# Mutations in a minibinder against a DUF302 domain-containing protein

The target is a DUF302 domain-containing protein from Actinomycetes.

Target sequence: MAHGNFTEHVIRRWQLPLGRAYDDATADFERLVPPIEAQRFQSLNSWEENVALVHAIAPLGLMRFGSIDALPYMRTSGTDRPGIEYLVGNHTIAERMYRHEPATMLYAPLRLLIYADDAGEAVLVIDQPSMLFGSLGDRADVAAVGRELDHKVAGVLAAMGVDVPPALAQVSIP

Starting binder sequence: MEMSYTEFYTKVKEKGLDMTDPKDVKLFQSEILGQDDLTDEEAEDLAYEYSSLMEYIDYLRER

Folding the sequences together gives this model.
């Protein structure tokens, strides 16, 4: 038995100025990435129905599982910078990792941050999914889903009018 | 080593491949990338990845 098992890995963190006001950017993101409505999934009887419902409600393939707004927690400190952390994902995609490696729930759903800079303009921050999921081991099946999630993030960014980093749309050659 | 999404799209379209179909993913892997020992399971996993990329590229080209 190894004591204190750990790994070290490189992450790729994208910090993307959105060129628009914080409130405008978060409203647009929330329109493109709808909330998961857990009640609707509770009555389903098959995985196929889960996949179909996700396709119907989330055309870009990602849903908001939750969020943490910074100011309600921090207002008595005198901090006045808006920021919100979203938990963003798709359980029908994540299941294809979880069945092989449950540690993927450390990074799924994805953590995505939007905050206001000093000028009140939105900055989107996200660690690249494929780098996060690839850090959990050498499983090709997990790595493929990580790259699929890069593509879903790329789609959301493109829909918001962001210049999408090419690294989110590359194909690995063995 | 990586292939740009533009090159990927071009090669998929030139061969008339459907990246949602694992059999076509195997053809892409063997004929374009020179990899011919994918399992059915590996091809299914790659089909999700490759089809998601095709969807993204199609979106960019249609707007």
């Amino acid at each position: 038995m190894a004591h204190g098992n750990f790994t070290e890995h490189v992450i790729r963190r994208w910090q993307l100025p959105l060129g628009r006001a914080y409130d405008d950017a978060t409203a647009d993101f929330e329109r493109l990435v709808p909330p998961i409505e857990a009640q609707r999934f509770q009555s389903l009887n098959s995985w196929e129905e889960n996949v179909a419902l996700v396709h119907a409600i989330a055309p870009l393939g990602l849903m908001r599982f939750g969020s943490i707004d910074a100011l309600p927690y921090m207002r008595t400190s005198g901090t006045d910078r808006p920021g919100i952390e979203y938990l963003v994902g798709n359980h029908t995609i994540a299941e294809r990792m979880y069945r092989h490696e449950p540690a993927t729930m450390l990074y799924a759903p994805l953590r995505l941050l939007i905050y206001a800079d000093d000028a009140g303009e939105a900055v989107l921050v996200i660690d690249q999914p494929s780098m996060l999921f690839g850090s959990l081991g050498d499983r090709a099946d997990v790595a493929a889903v990580g790259r699929e999630l890069d593509h879903k993030v790329a789609g959301v960014l493109a829909a918001m009018g962001v210049d999408v980093p090419p690294a989110l749309a590359q194909v690995s050659i063995p | 080593m990586e292939m740009s999404y533009t090159e990927f799209y071009t090669k998929v379209k030139e061969k008339g491949l459907d990246m949602t179909d694992p059999k076509d993913v195997k053809l892409f892997q063997s004929e374009i990338l020179g990899q011919d020992d994918l399992t059915d399971e590996e091809a299914e996993d790659l089909a999700y990845e490759y089809s998601s990329l095709m969807e993204y590229i199609d979106y960019l080209r249609e707007r």

Every structure and binding outcome described here is computed rather than measured.

## Y48R

With Y48R, the binder's predicted hold on the target loosens. Y48, in the binder's third helix, lies against target R96. Arginine keeps that contact but brings two positive charges together, and their repulsion probably outweighs the contacts gained elsewhere. The starting sequence remains the working design.

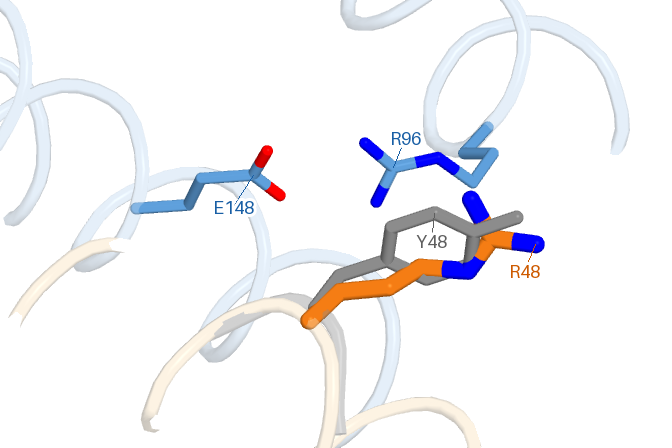
Y48R beside target R96 and E148, with the old side chain gray, the new one orange and target residues blue. Here and below, any dashes link polar atoms that lie close in one sampled model; some don't hold up in repeat predictions, and the text doesn't count them.

## Y56I

The Y56I variant is expected to bind far less tightly than the working design. Y56, further along the third helix, nestles among target A154, G155, V164 and A169. With isoleucine, no reliable binding arrangement emerges. A shorter, branched side chain apparently cannot replace the ring across this nonpolar patch.

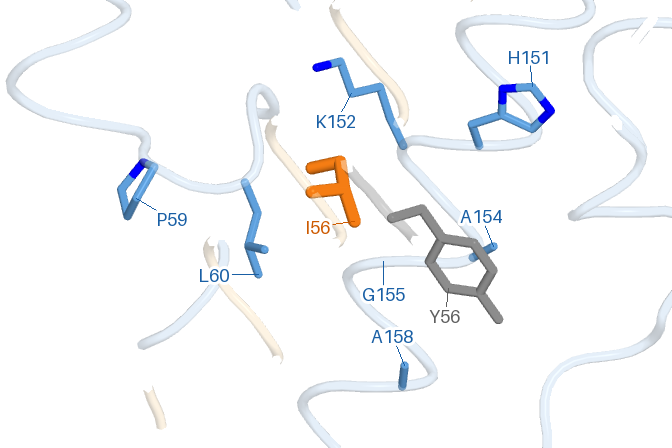
Y56I with nearby target residues, including H151, A154, G155 and A158.

## L53T

Modeling suggests that L53T greatly weakens binding. L53, in the middle of the third helix, rests on target H151 and A169, whereas the threonine variant cannot be placed with confidence. Threonine is smaller, more polar and less suited to a helix, any of which could contribute.

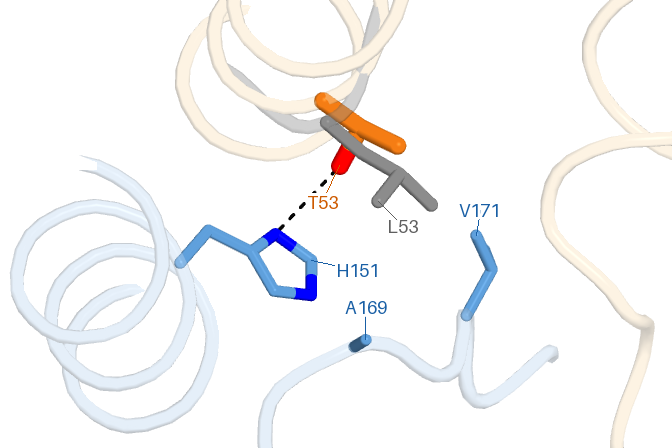
L53T with target H151, A169 and V171.

## D45S

Variant D45S shows a predicted gain in affinity. D45, early in the third helix, presses its negative charge against that of target D141. Serine keeps the contact without the charge, which likely relieves repulsion. Nearby, binder E41 gains a hydrogen bond to target H100, and binder E42 meets target A140. D45S joins the working design.

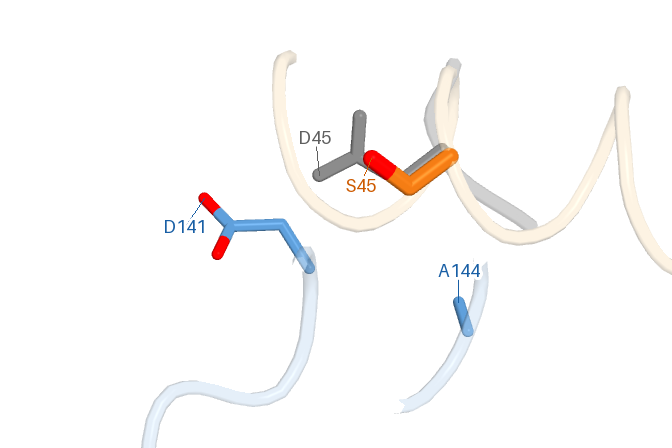
D45S with target D141 and A144.

## Y48E

With Y48E, the modeled grip on the target weakens. Like tyrosine, glutamate touches target R96, but it also sits near the negative target E148. Binder E55 loses its salt bridge to target K152, and binder Y59 leaves target A159. With both charges nearby on the target, position 48 seems to meet repulsion whichever one it carries.

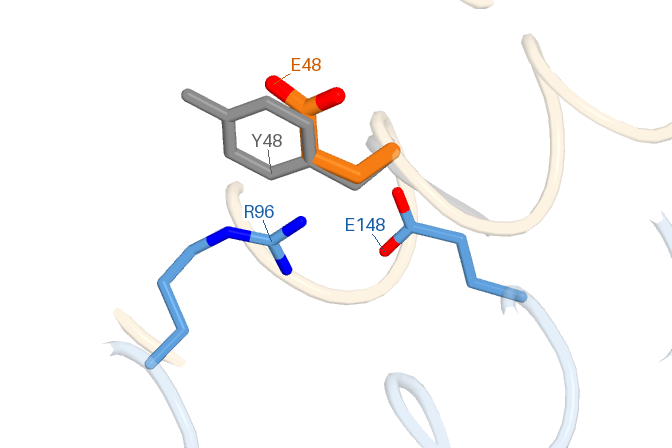
Y48E with target R96 and E148.

## Q29R

The Q29R variant is predicted to bind much less tightly than the working design. Q29, in the binder's second helix, only grazes target P174, and arginine makes fuller contact. However, the binder's N-terminal loop loses its backbone hydrogen bond from M3 to target V171, along with packing against target Q170 and I173. These losses may explain the result, though how arginine causes them is unclear.

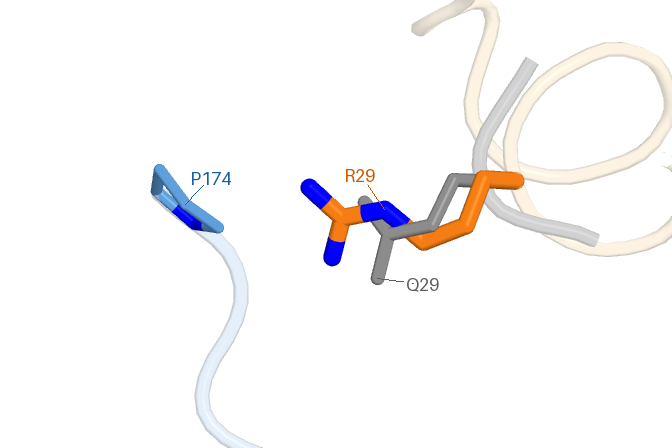
Q29R with target P174.

## E49L

The calculations suggest that E49L sharply loosens binding. E49, in the third helix, lies along target R147, forms a salt bridge with it, and hydrogen-bonds through its backbone to target H151. The leucine variant finds no dependable placement, plausibly because a nonpolar side chain cannot pair with the arginine's charge.

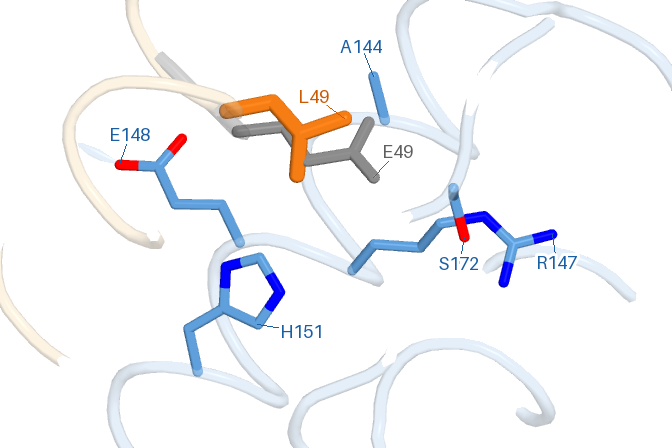
E49L with target A144, R147, E148, H151 and S172.

## E49R

Variant E49R shows a large computed loss in affinity. The salt bridge partner of target R147 becomes a positive residue that would be expected to repel it, and no trustworthy complex results. Being long and polar appears insufficient at this position.

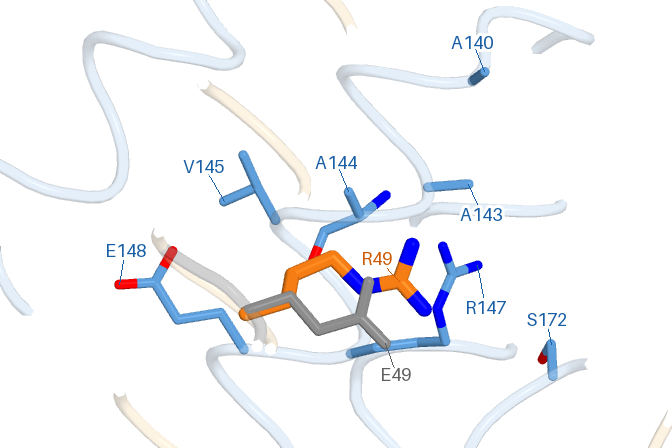
The E49R variant laid onto the earlier design's pose, near target residues including A144, R147 and E148.

## L33F

With L33F, the binder's predicted hold tightens. L33, in the second helix, touches target I173 and P174. Phenylalanine keeps both contacts and also reaches target V171, so the larger ring probably covers the target's nonpolar C-terminal tail more fully. The working design now carries L33F/D45S.

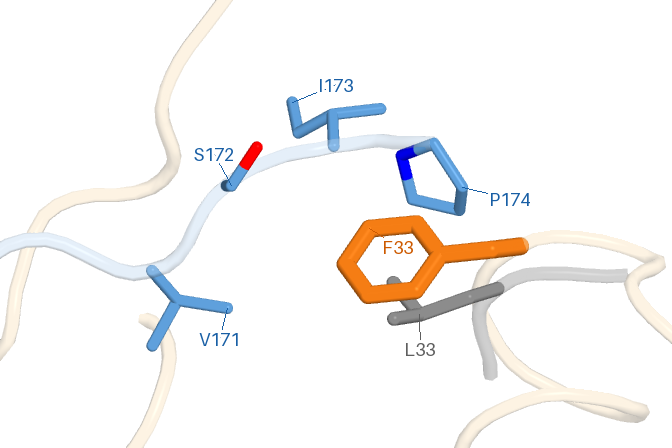
L33F with target V171, S172, I173 and P174.

## Y48R revisited

The Y48R variant of this updated working design is expected to bind less tightly than its parent. Arginine again replaces a neutral contact with a like charge beside target R96. Binder E49 also trades packing against target H151 for target A144. The retained mutations do not seem to remove the electrostatic penalty.

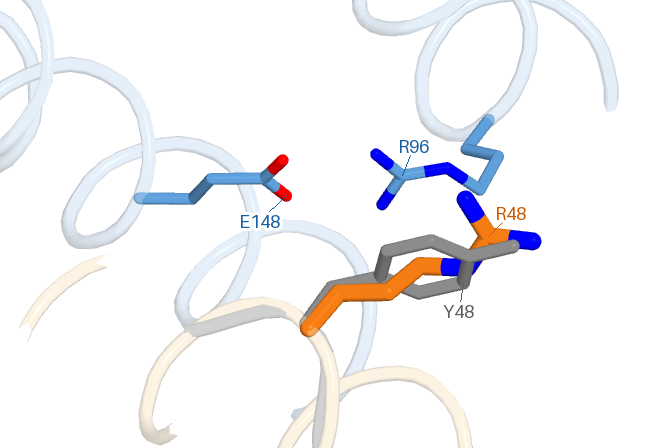
Y48R with target R96 and E148.

## M3E/L46A

Modeling suggests that M3E/L46A greatly loosens binding. M3, in the binder's N-terminal loop, makes a backbone hydrogen bond with target V171 and leans on target I173. L46, in the third helix, only brushes target A144 and R147. The double variant has no convincing bound position. A charge beside the nonpolar tail is a plausible cause, but the effect of shortening L46 cannot be separated from it.

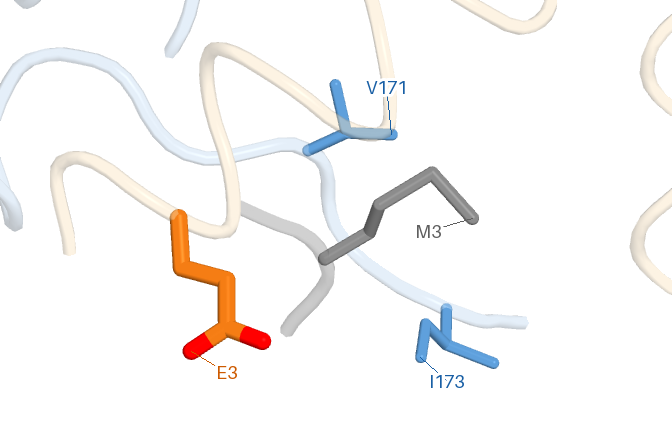
M3E with target V171 and I173, the variant laid onto the earlier design's pose.

## F8Y/E42A

Variant F8Y/E42A shows essentially no change in predicted affinity. In the binder's first helix, either ring at position 8 contacts target V171. In the third, alanine gives up the contact E42 makes with target A140. Binder E41 also loses a salt bridge to target R99, and binder E49 its packing against target H151. These losses may be minor or offset, and neither mutation is kept.

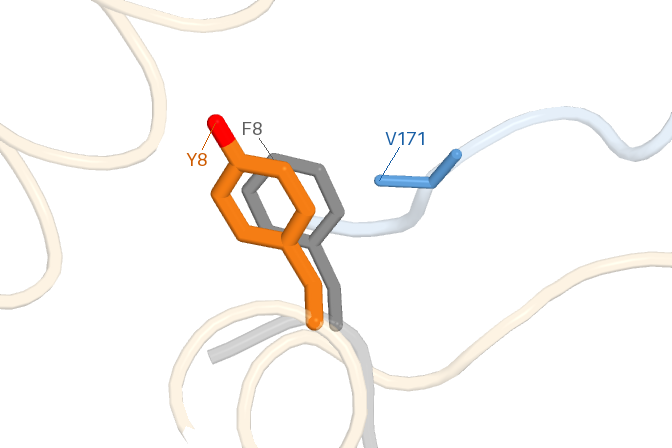
F8Y with target V171.

## E49H

With E49H, the computed hold on the target is far weaker. Histidine can form hydrogen bonds but lacks the negative charge that pairs with target R147, and the binder again has no reliable placement. The leucine, arginine and histidine variants together point to a need for glutamate's salt bridge.

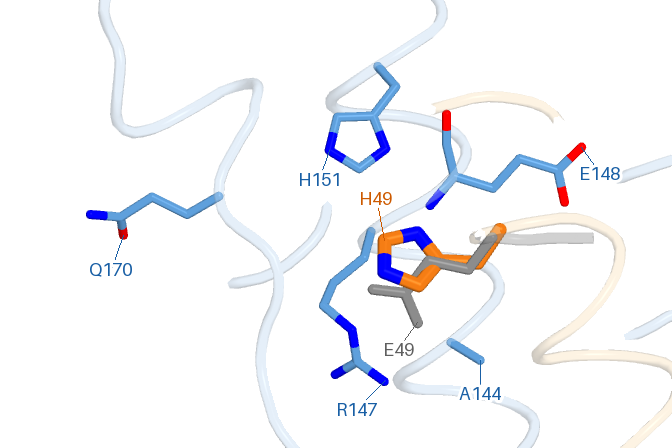
E49H with target A144, R147, E148, H151 and Q170.

## E42L/Y59I

The E42L/Y59I variant is predicted to bind more tightly than the working design. The mutations lie toward opposite ends of the third helix. L42 keeps the contact with target A140 while removing a negative charge near target D141. I59 retains tyrosine's contacts with target A158 and A159 and adds target L60 and G155.

Around them, binder Y56 shifts from target G155 to A158, binder S52 settles against target H151, and binder R63 hydrogen-bonds to the backbone of target V162. A closer nonpolar fit may explain the gain, but neither mutation is tested alone. Both enter the working design.

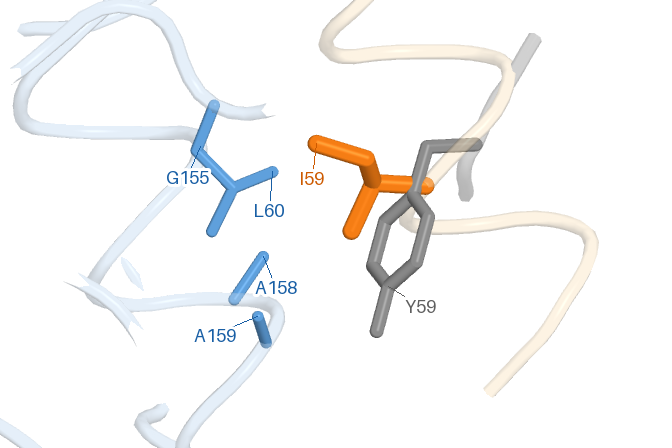
Y59I with target L60, G155, A158 and A159.

## M3D

The modeled complex suggests that M3D loosens binding severely. Aspartate loses methionine's contacts with target V171 and I173, and the binder shifts so that D3 just skims target R99. Binder M1 and E2 also let go of the target's tail, and binder F33 leaves target V171. A short, charged side chain seems poorly matched to this nonpolar stretch.

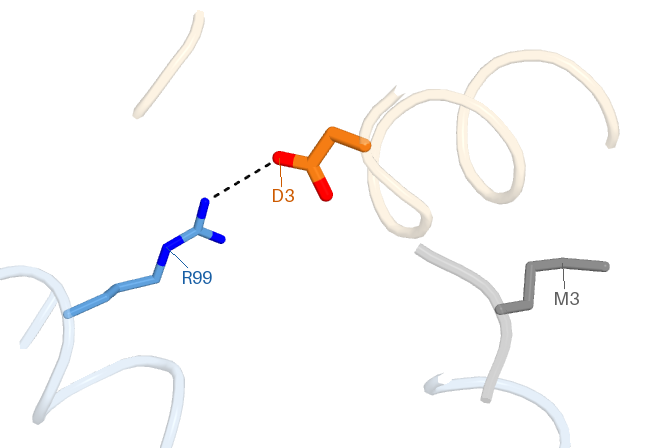
M3D with target R99, the old binder laid onto the new pose.

## M3S

Variant M3S shows a predicted loss in affinity. Unlike methionine, serine makes no lasting target contact, and the backbone hydrogen bond from binder M1 to target I173 disappears too. Binder Y5 gains a hydrogen bond to the backbone of target A169 and a contact with target V171, perhaps compensating in part. The loop's backbone pairing appears to depend on a sizable nonpolar side chain.

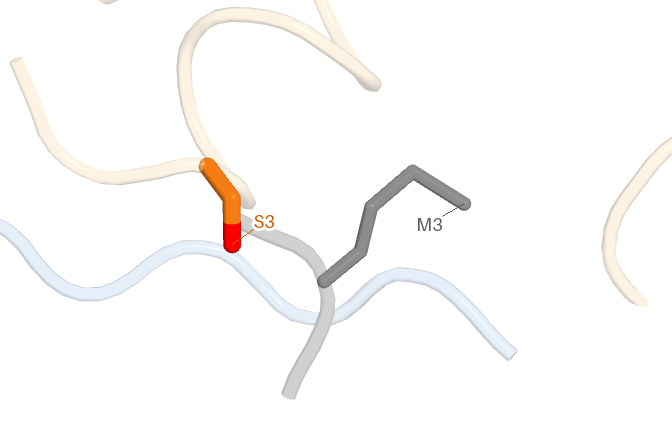
M3S with the old binder laid onto the new pose and no target residue near enough to draw.

## L42Y

With L42Y, the binder's modeled hold slackens. Tyrosine keeps leucine's contact with target A140 and adds target D141. At the target's tail, however, I173 loses its hydrogen bond with binder M1 and its packing with binder M3, while binder F33 leaves target V171. The bulky ring may nudge the binder enough to disturb these contacts.

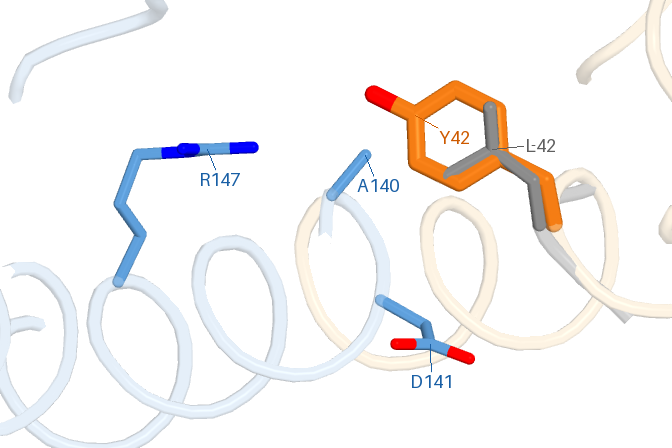
L42Y with target A140, D141 and R147.

## M3I

The M3I variant is expected to bind less tightly than the working design. Isoleucine preserves the backbone hydrogen bond to target V171 but rests against that residue instead of target I173. Binder E2, Y5 and F33 lose contact with target Q170, A169 and P174, respectively. Methionine's reach and flexibility therefore seem to matter alongside its nonpolar character.

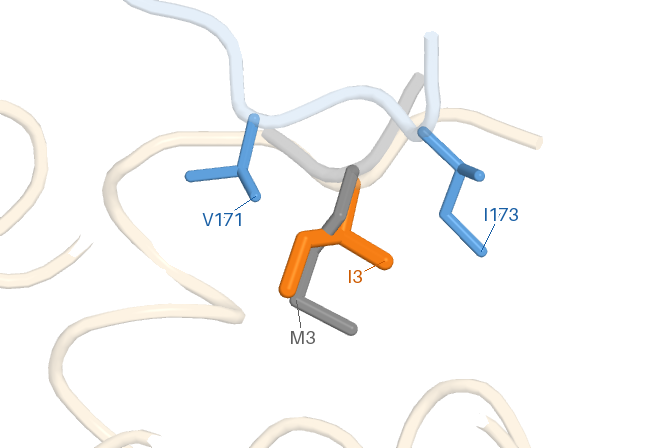
M3I with target V171 and I173.

## The resulting design

The best design carries L33F/E42L/D45S/Y59I. It is predicted to bind far more tightly than the starting binder, and its interface is modeled with confidence.

Final sequence: MEMSYTEFYTKVKEKGLDMTDPKDVKLFQSEIFGQDDLTDELAESLAYEYSSLMEYIDILRER

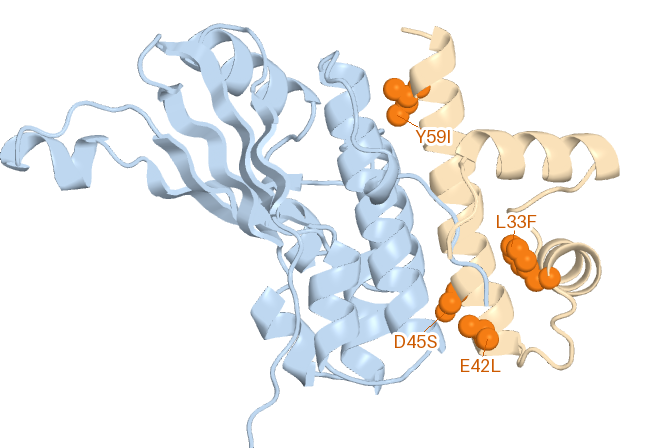
The whole final complex, with the target pale blue, the binder pale orange and side chains that differ from the start as orange spheres.

The predictions favor a binder that engages both the target's helical face and its C-terminal tail. On the binder's third helix, they favor glutamate at 49 opposite target R147, leucine at 53 against target H151 and A169, and tyrosine's ring at 56 in the adjoining nonpolar patch. Neutral residues suit position 45 (serine, beside target D141) and position 48 (tyrosine, near target R96 and E148). Leucine at 42 and isoleucine at 59 are favored as a pair.

Along the target's tail, the predictions favor phenylalanine at binder position 33 and methionine at 3, with backbone hydrogen bonds from the N-terminal loop to target V171 and I173. They disfavor either charge at 48, a negative charge at 45 or 3, loss of the acid at 49, and smaller branched residues at 53 and 56. Larger side chains such as arginine at 29 or tyrosine at 42 are also best avoided where their added local contact comes with a poorer fit along the tail.